User: The target is an HPt domain-containing protein from unclassified Betaproteobacteria.

Target sequence: MNPVQLDRELIDEIKQVERVTGQSNLFSGFVSQLEGSLAEFRPTFSDCVARGDTNGAARAAHTLLGACRQLGARELSDLFAAIEGSAKAGDYAEAQRKFDAGAQLIAQSLEALKRA

Starting minibinder: SKEENERLMEQAKIVPAEQVEDFLLNVMRIGAEVSDEESEKAEREFRKAFREILRIIREVQEAKQQ

Co-folded model of the target and the binder:
């Protein structure tokens, strides 16, 4: 079952590299890195906001957008695009609300990536 | 950038097998930071480069098994 939209062709290409290199944990390593980045997003974003680093706050959201898109997690990339939009508009409370409201989507997407 | 993508593709040709994971994690990090000013075009170009990098690594590492 694929409850979220994943790029299976990309995932399969990564798994072919695992086969030829003998590195059976290449894809799971990418997922673990994404999981860590997702866990660090809120403290990173909050720190940027507290310092008045508006470009840093927007960049943090953009980095997660890119990371999610590259693993083919489309719904997560859409979430972080919306968060980036709010951050660029200076609406940091809305950006944080969107991140917090997306907690279930984040968990479901990570679960889908770990089972991919 | 085009120049960065080409550098990564050249590096993929020589990466030792034991370093492939770390190399690809770094490539993923670079791709996530692709610039906003031409982000749609730059993202398309990076995605193509990333798939080419995967292909290069697969073919080079397969050749080493001969």
């Amino acid at each position: 079952m694929n409850p979220v939209q994943l790029d299976r062709e990309l995932i399969d290409e990564i798994k072919q590299v695992e086969r030829v290199t003998g590195q059976s944990n290449l894809f799971s390593g990418f997922v673990s890195q994404l999981e860590g980045s997702l866990a660090e997003f809120r403290p990173t974003f909050s720190d940027c906001v507290a310092r008045g680093d508006t470009n840093g706050a927007a960049r943090a959201a953009h980095t997660l957008l890119g990371a999610c898109r590259q693993l083919g997690a489309r719904e997560l990339s859409d979430l972080f695009a919306a968060i980036e939009g709010s951050a660029k508009a200076g609406d940091y409370a809305e950006a944080q609300r969107k991140f917090d409201a997306g907690a279930q989507l984040i968990a479901q997407s990570l679960e889908a990536l770990k089972r991919a | 950038s085009k120049e960065e993508n080409e550098r990564l593709m050249e590096q993929a040709k020589i990466v030792p097998a034991e370093q492939v994971e770390d190399f690809l994690l770094n490539v993923m990090r670079i791709g996530a930071e692709v610039s906003d000013e031409e982000s749609e075009k730059a993202e398309r170009e990076f995605r193509k480069a990333f798939r080419e990098i995967l292909r290069i690594i697969r073919e080079v590492q397969e050749a080493k098994q001969q």

Advisor: The structures and outcomes discussed here are computed predictions, plausible but unverified by measurement.

User: The first round applies p.Leu25Gln and p.Gln65Arg to the starting binder, our reference. Leu25 rests against target Phe30 and Gln33, and Gln65 hydrogen-bonds to target Val20's backbone. Does the variant gain or lose affinity?

Advisor: Neither; predicted affinity is about unchanged, so the reference stays. Gln25 keeps only the Phe30 contact, while Arg65 touches target Val20 near the like-charged Arg19. The lost interactions appear dispensable.

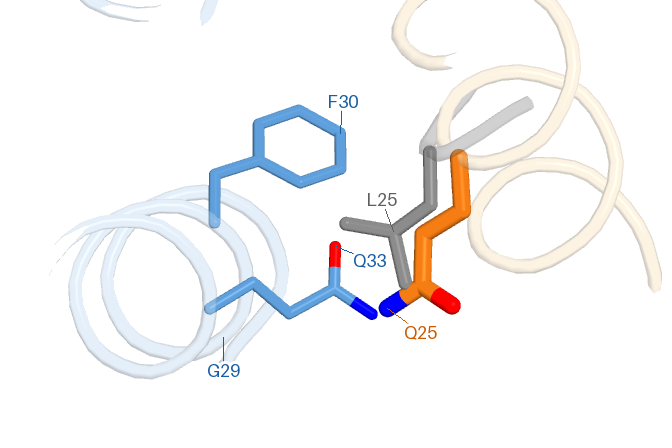
The p.Leu25Gln site, with the old side chain gray, the new one orange, and target Gly29, Phe30 and Gln33 blue. These views use one predicted model apiece and draw its polar contacts as dashes; the text follows the consensus of the predictions, so the two can differ.

User: Binder Glu43 forms a salt bridge with target Arg69, and binder Phe46 meets target Gln70. Is the p.Glu43Gln, p.Phe46Leu variant a poorer binder?

Advisor: Yes, it is predicted to be far poorer, with no reliable placement on the target. Losing the charge pair, the aromatic bulk or both may be responsible.

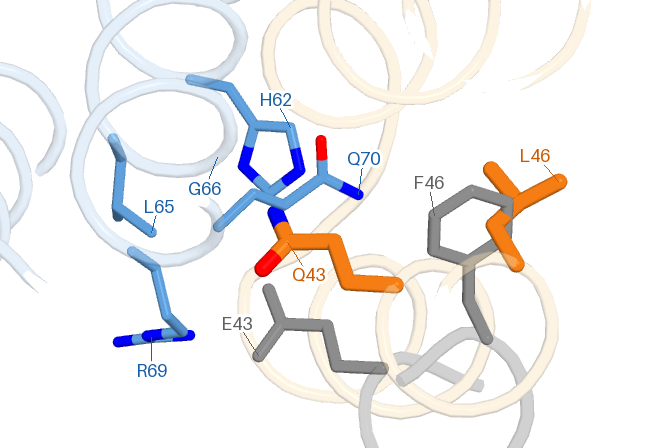
Mutations p.Glu43Gln and p.Phe46Leu overlaid on the reference pose, near target Arg69 and Gln70.

User: Binder Phe50 lies against target Leu10. How would binding shift with p.Phe50Pro?

Advisor: It would likely weaken greatly, and no clear binding mode emerges. Proline removes the aromatic ring and cannot donate a backbone hydrogen bond, so it probably disrupts the binder's third helix.

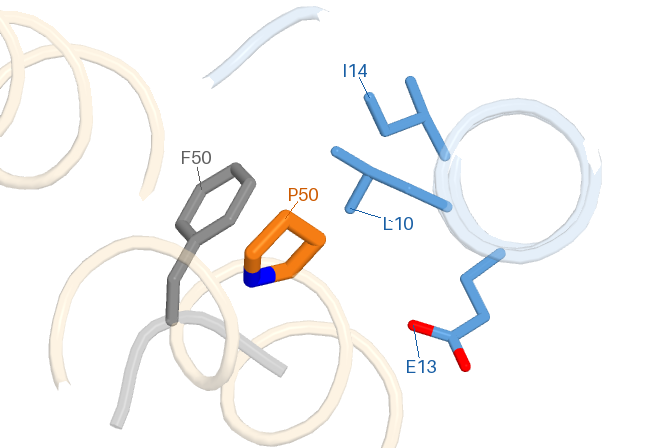
Mutation p.Phe50Pro overlaid on the reference pose, near target Leu10, Glu13 and Ile14.

User: Binder Arg51 touches target Leu10 and pairs with Glu13, while binder Glu62 touches target Val20. Do p.Arg51Tyr and p.Glu62Ser make the binder stickier?

Advisor: No, far less sticky in the prediction, with its position left uncertain. Tyrosine cannot replace the salt bridge and serine has little reach; either could matter.

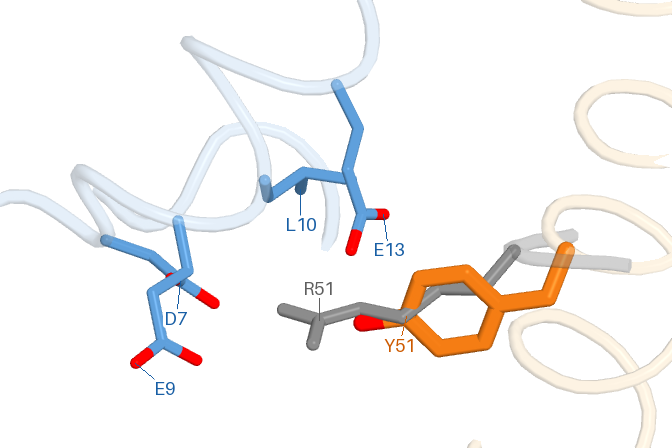
Mutation p.Arg51Tyr overlaid on the reference pose, near target Leu10 and Glu13.

User: Binder Glu18 grazes target Gln23, and binder Glu62 leans on target Val20. Would you expect p.Glu18Gln and p.Glu62Met to help engagement?

Advisor: No, modelled engagement seems unaffected. Gln18 makes a backbone hydrogen bond with target Gln23, and Met62 keeps the Val20 contact, which suggests that position 62 needs no charge.

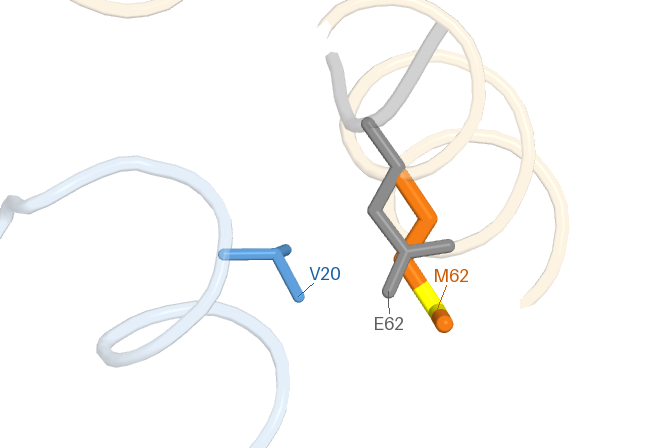
Mutation p.Glu62Met beside target Val20.

User: Binder Val20 touches target Thr21; binder Glu21 touches target Leu26 and has a backbone hydrogen bond with Gln23. Do p.Val20Ala and p.Glu21Ile give a stronger binder or a weaker one?

Advisor: A much weaker one is predicted, without a dependable pose. Alanine may offer too little surface, or isoleucine may sit poorly beside the target's polar loop.

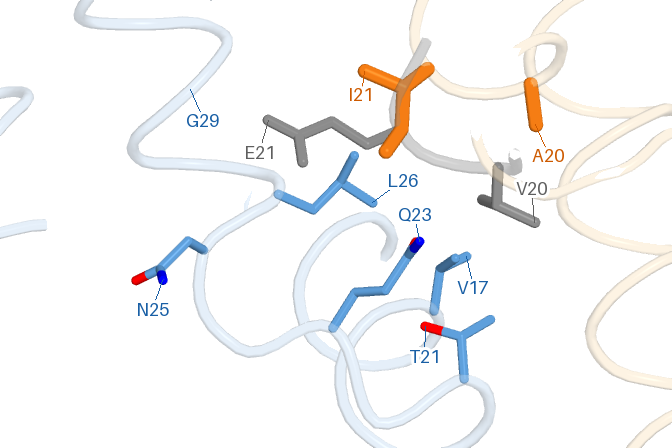
Mutations p.Val20Ala and p.Glu21Ile overlaid on the reference pose, near target Thr21, Gln23 and Leu26.

User: This round pairs p.Glu21Ser, at that same glutamate, with p.Gly31Ser, where glycine skims target Gln70. Tell me whether affinity rises or falls.

Advisor: Neither; computed affinity is similar. Ser21 only brushes target Gln23, Leu26 and Phe30, while Ser31 hydrogen-bonds to target Gln70, possibly offsetting the loss.

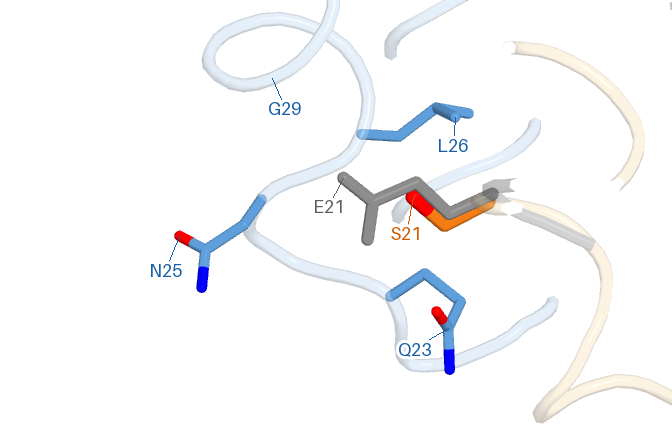
Mutation p.Glu21Ser beside target Gln23, Asn25 and Leu26.

User: Binder Leu25 contacts target Phe30 and Gln33, and binder Leu54 contacts target Glu13, Ile14 and Val17. Is the p.Leu25His, p.Leu54Ile variant a poorer binder?

Advisor: Yes, far poorer by prediction, and its contacts cannot be assigned with confidence. A rigid polar ring or a β-branched side chain may fit badly where leucine did.

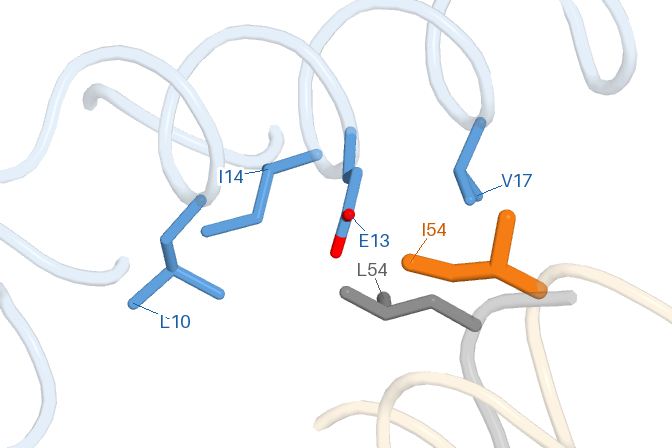
Mutation p.Leu54Ile overlaid on the reference pose, near target Glu13, Ile14 and Val17.

User: Binder Leu24 sits against target Leu26 and Phe30; binder Arg58 hydrogen-bonds to target Gln16 and touches the target's Val20. How would p.Leu24Met with p.Arg58Phe shift binding?

Advisor: It would likely weaken sharply, with no convincing docked arrangement. Phenylalanine cannot make arginine's hydrogen bond, and flexible methionine may pack less snugly, but their effects cannot be separated.

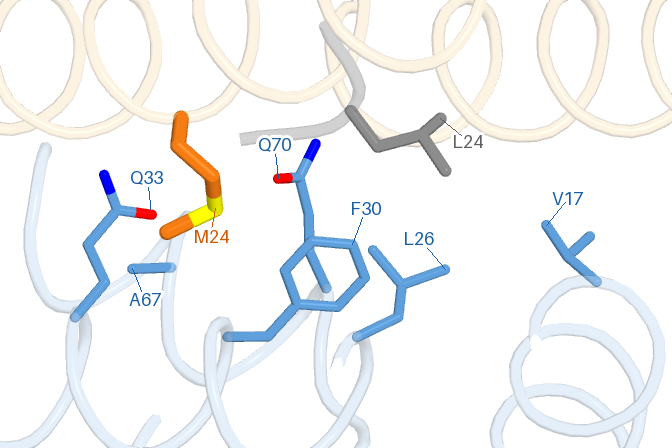
Mutation p.Leu24Met overlaid on the reference pose, near target Leu26 and Phe30.

User: Binder Met28 contacts target Phe30, Gln70 and Leu71. Binder Asp36 bonds with target His62 and Lys88, close to the like-charged Glu84. Do p.Met28Phe and p.Asp36Ala make it stickier?

Advisor: Yes, it is predicted to be stickier, and becomes the reference. Phe28 keeps methionine's partners and adds target Gln33, while Ala36 scarcely reaches target His62. The ring may fill the hydrophobic patch better, or removing the acid may relieve repulsion.

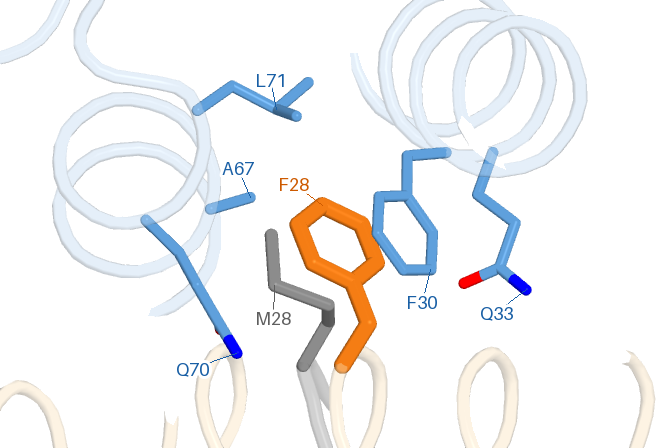
Mutation p.Met28Phe among target Phe30, Gln33, Gln70 and Leu71.

User: Binder Glu37 has no steady target contact, and binder Arg47 lies against target Arg69. Should p.Glu37Lys and p.Arg47Trp help engagement?

Advisor: Yes, they are expected to help greatly, and both enter the reference. Trp47 settles against target Gln70, while Lys37 just grazes target Arg59. Replacing a repulsive arginine pairing with broad aromatic packing is a plausible reason, though neither mutation is tested alone.

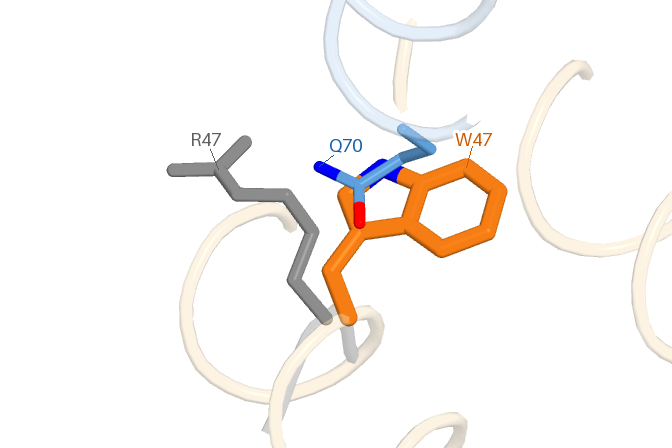
Mutation p.Arg47Trp beside target Gln70, with the old binder overlaid on the new pose.

User: Binder Ala32 now hardly reaches target Thr63. Which better describes p.Ala32Ile, a stronger binder or a weaker one?

Advisor: A stronger one, as predicted, and it becomes the reference. Ile32 lightly touches target Gln33, Ser37, Thr63 and Ala67, and binder Leu24 gains contact with target Phe30. Isoleucine may fill spare room, although such faint contacts explain little.

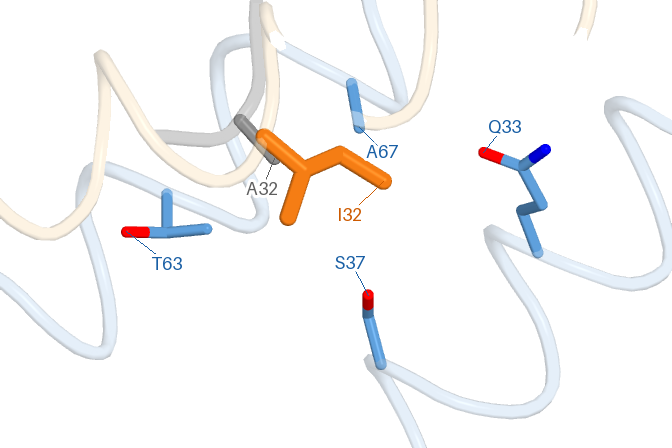
Mutation p.Ala32Ile among target Gln33, Ser37, Thr63 and Ala67.

User: Binder Phe28 nestles among target Phe30, Gln33, Ala67 and Leu71, and binder Glu43 now hydrogen-bonds to target His62. Does the p.Phe28Leu, p.Glu43Ile variant gain or lose affinity?

Advisor: It loses a great deal of predicted affinity. Leu28 reaches only target Phe30 and Gln70, and Ile43 touches target His62 without the hydrogen bond. Both losses could contribute.

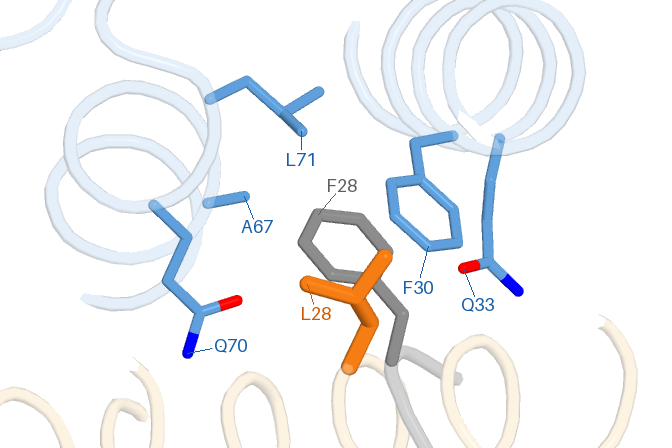
Mutation p.Phe28Leu among target Phe30, Ala67, Gln70 and Leu71.

User: Binder Ile32 has those light contacts, and binder Gln61 touches target Val20. Is the p.Ile32Trp, p.Gln61Tyr variant a poorer binder?

Advisor: No, it is modelled as equivalent, so the reference stays. Trp32 hydrogen-bonds to target Gln33 and packs broadly, reaching Leu34 and Leu64 too; Tyr61 adds target Thr21. Several backbone hydrogen bonds with target Gln23 disappear, perhaps cancelling the gains.

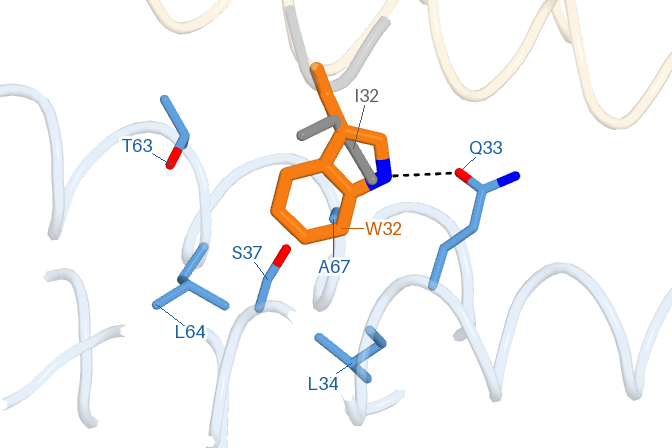
Mutation p.Ile32Trp among target Gln33, Leu34, Thr63 and Leu64.

User: Binder Ala17 touches target Thr21, and binder Ala36 has backbone hydrogen bonds with target Arg59 and Thr63. How would binding shift with p.Ala17Ser and p.Ala36Glu?

Advisor: It would probably not shift. Ser17 skims target Thr21 and Gln23. Glu36 rests on target Thr63, which gains a backbone hydrogen bond with binder Ser35, so the local contacts seem adaptable.

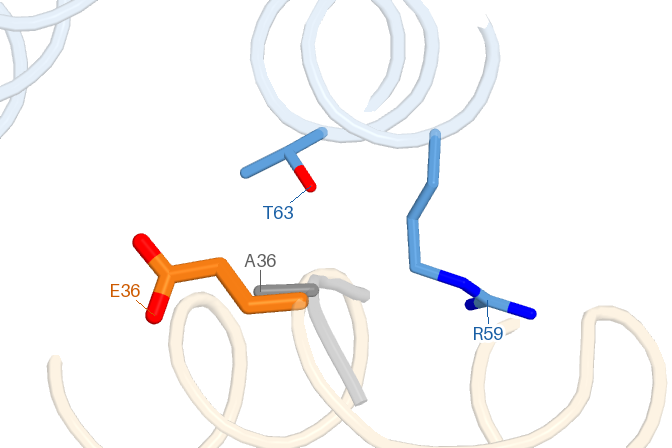
Mutation p.Ala36Glu beside target Arg59 and Thr63.

User: Binder Val20 touches target Thr21, binder Glu21 bonds to target Asn25, and both have backbone hydrogen bonds with target Gln23. Do p.Val20Ala and p.Glu21Thr make it stickier?

Advisor: No, about equally sticky in the prediction. Ala20 retains the Thr21 contact, and the new threonine hydrogen-bonds to target Gln23. This points toward isoleucine as the problem in the earlier p.Val20Ala round, although the reference has since changed.

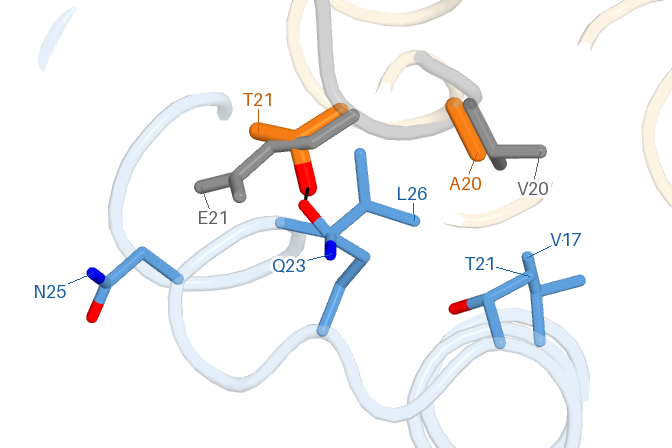
Mutations p.Val20Ala and p.Glu21Thr beside target Thr21, Gln23 and Asn25.

User: Binder Phe28 contacts target Phe30, Gln33, Ala67 and Leu71. Would you expect p.Phe28Trp to help?

Advisor: No, it is expected to hinder engagement. Trp28 trades target Gln33 for Gln70, and binder Leu25 and Arg29 lose their backbone hydrogen bonds with that Gln33. Binder Leu24 also leaves target Phe30, suggesting that the larger ring displaces its neighbors.

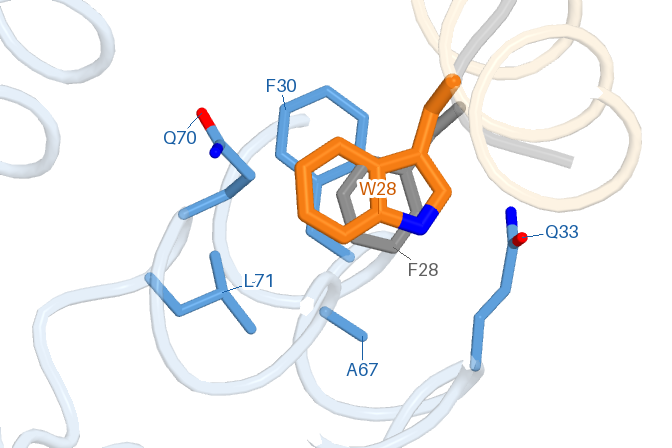
Mutation p.Phe28Trp among target Phe30, Gln33, Ala67 and Gln70.

User: Which design comes out best, and what does this target want?

Advisor: The best carries p.Met28Phe, p.Ala32Ile, p.Asp36Ala, p.Glu37Lys and p.Arg47Trp, and is predicted to bind far better than the start.

Its sequence: SKEENERLMEQAKIVPAEQVEDFLLNVFRIGIEVSAKESEKAEREFWKAFREILRIIREVQEAKQQ

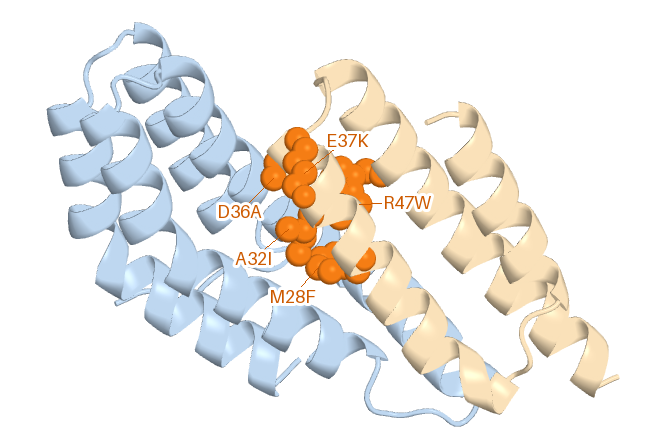
The final complex, with the target pale blue, the binder pale orange and the mutated side chains as orange spheres.

The predictions favor a hydrophobic center, with binder Leu24, Leu25, Phe28 and Phe50 around target Phe30. Phenylalanine appears the best size at 28, and isoleucine beats alanine at 32. Tryptophan at 47, against target Gly66 and Gln70, is favored together with binder Lys37.

Around that center, they favor keeping polar partners: binder Glu43 for target His62, binder Arg51 for target Glu13, and binder Arg58 for target Gln16, although the evidence comes from paired mutations. Binder position 21 accepts several polar side chains, and positions 17, 18, 61 and 65 seem tolerant.

They argue against proline at 50, tryptophan at 28 and, less certainly, isoleucine at 21 or a positive charge at 47 facing target Arg69. Extra bulk seems to pay only when neighboring contacts survive.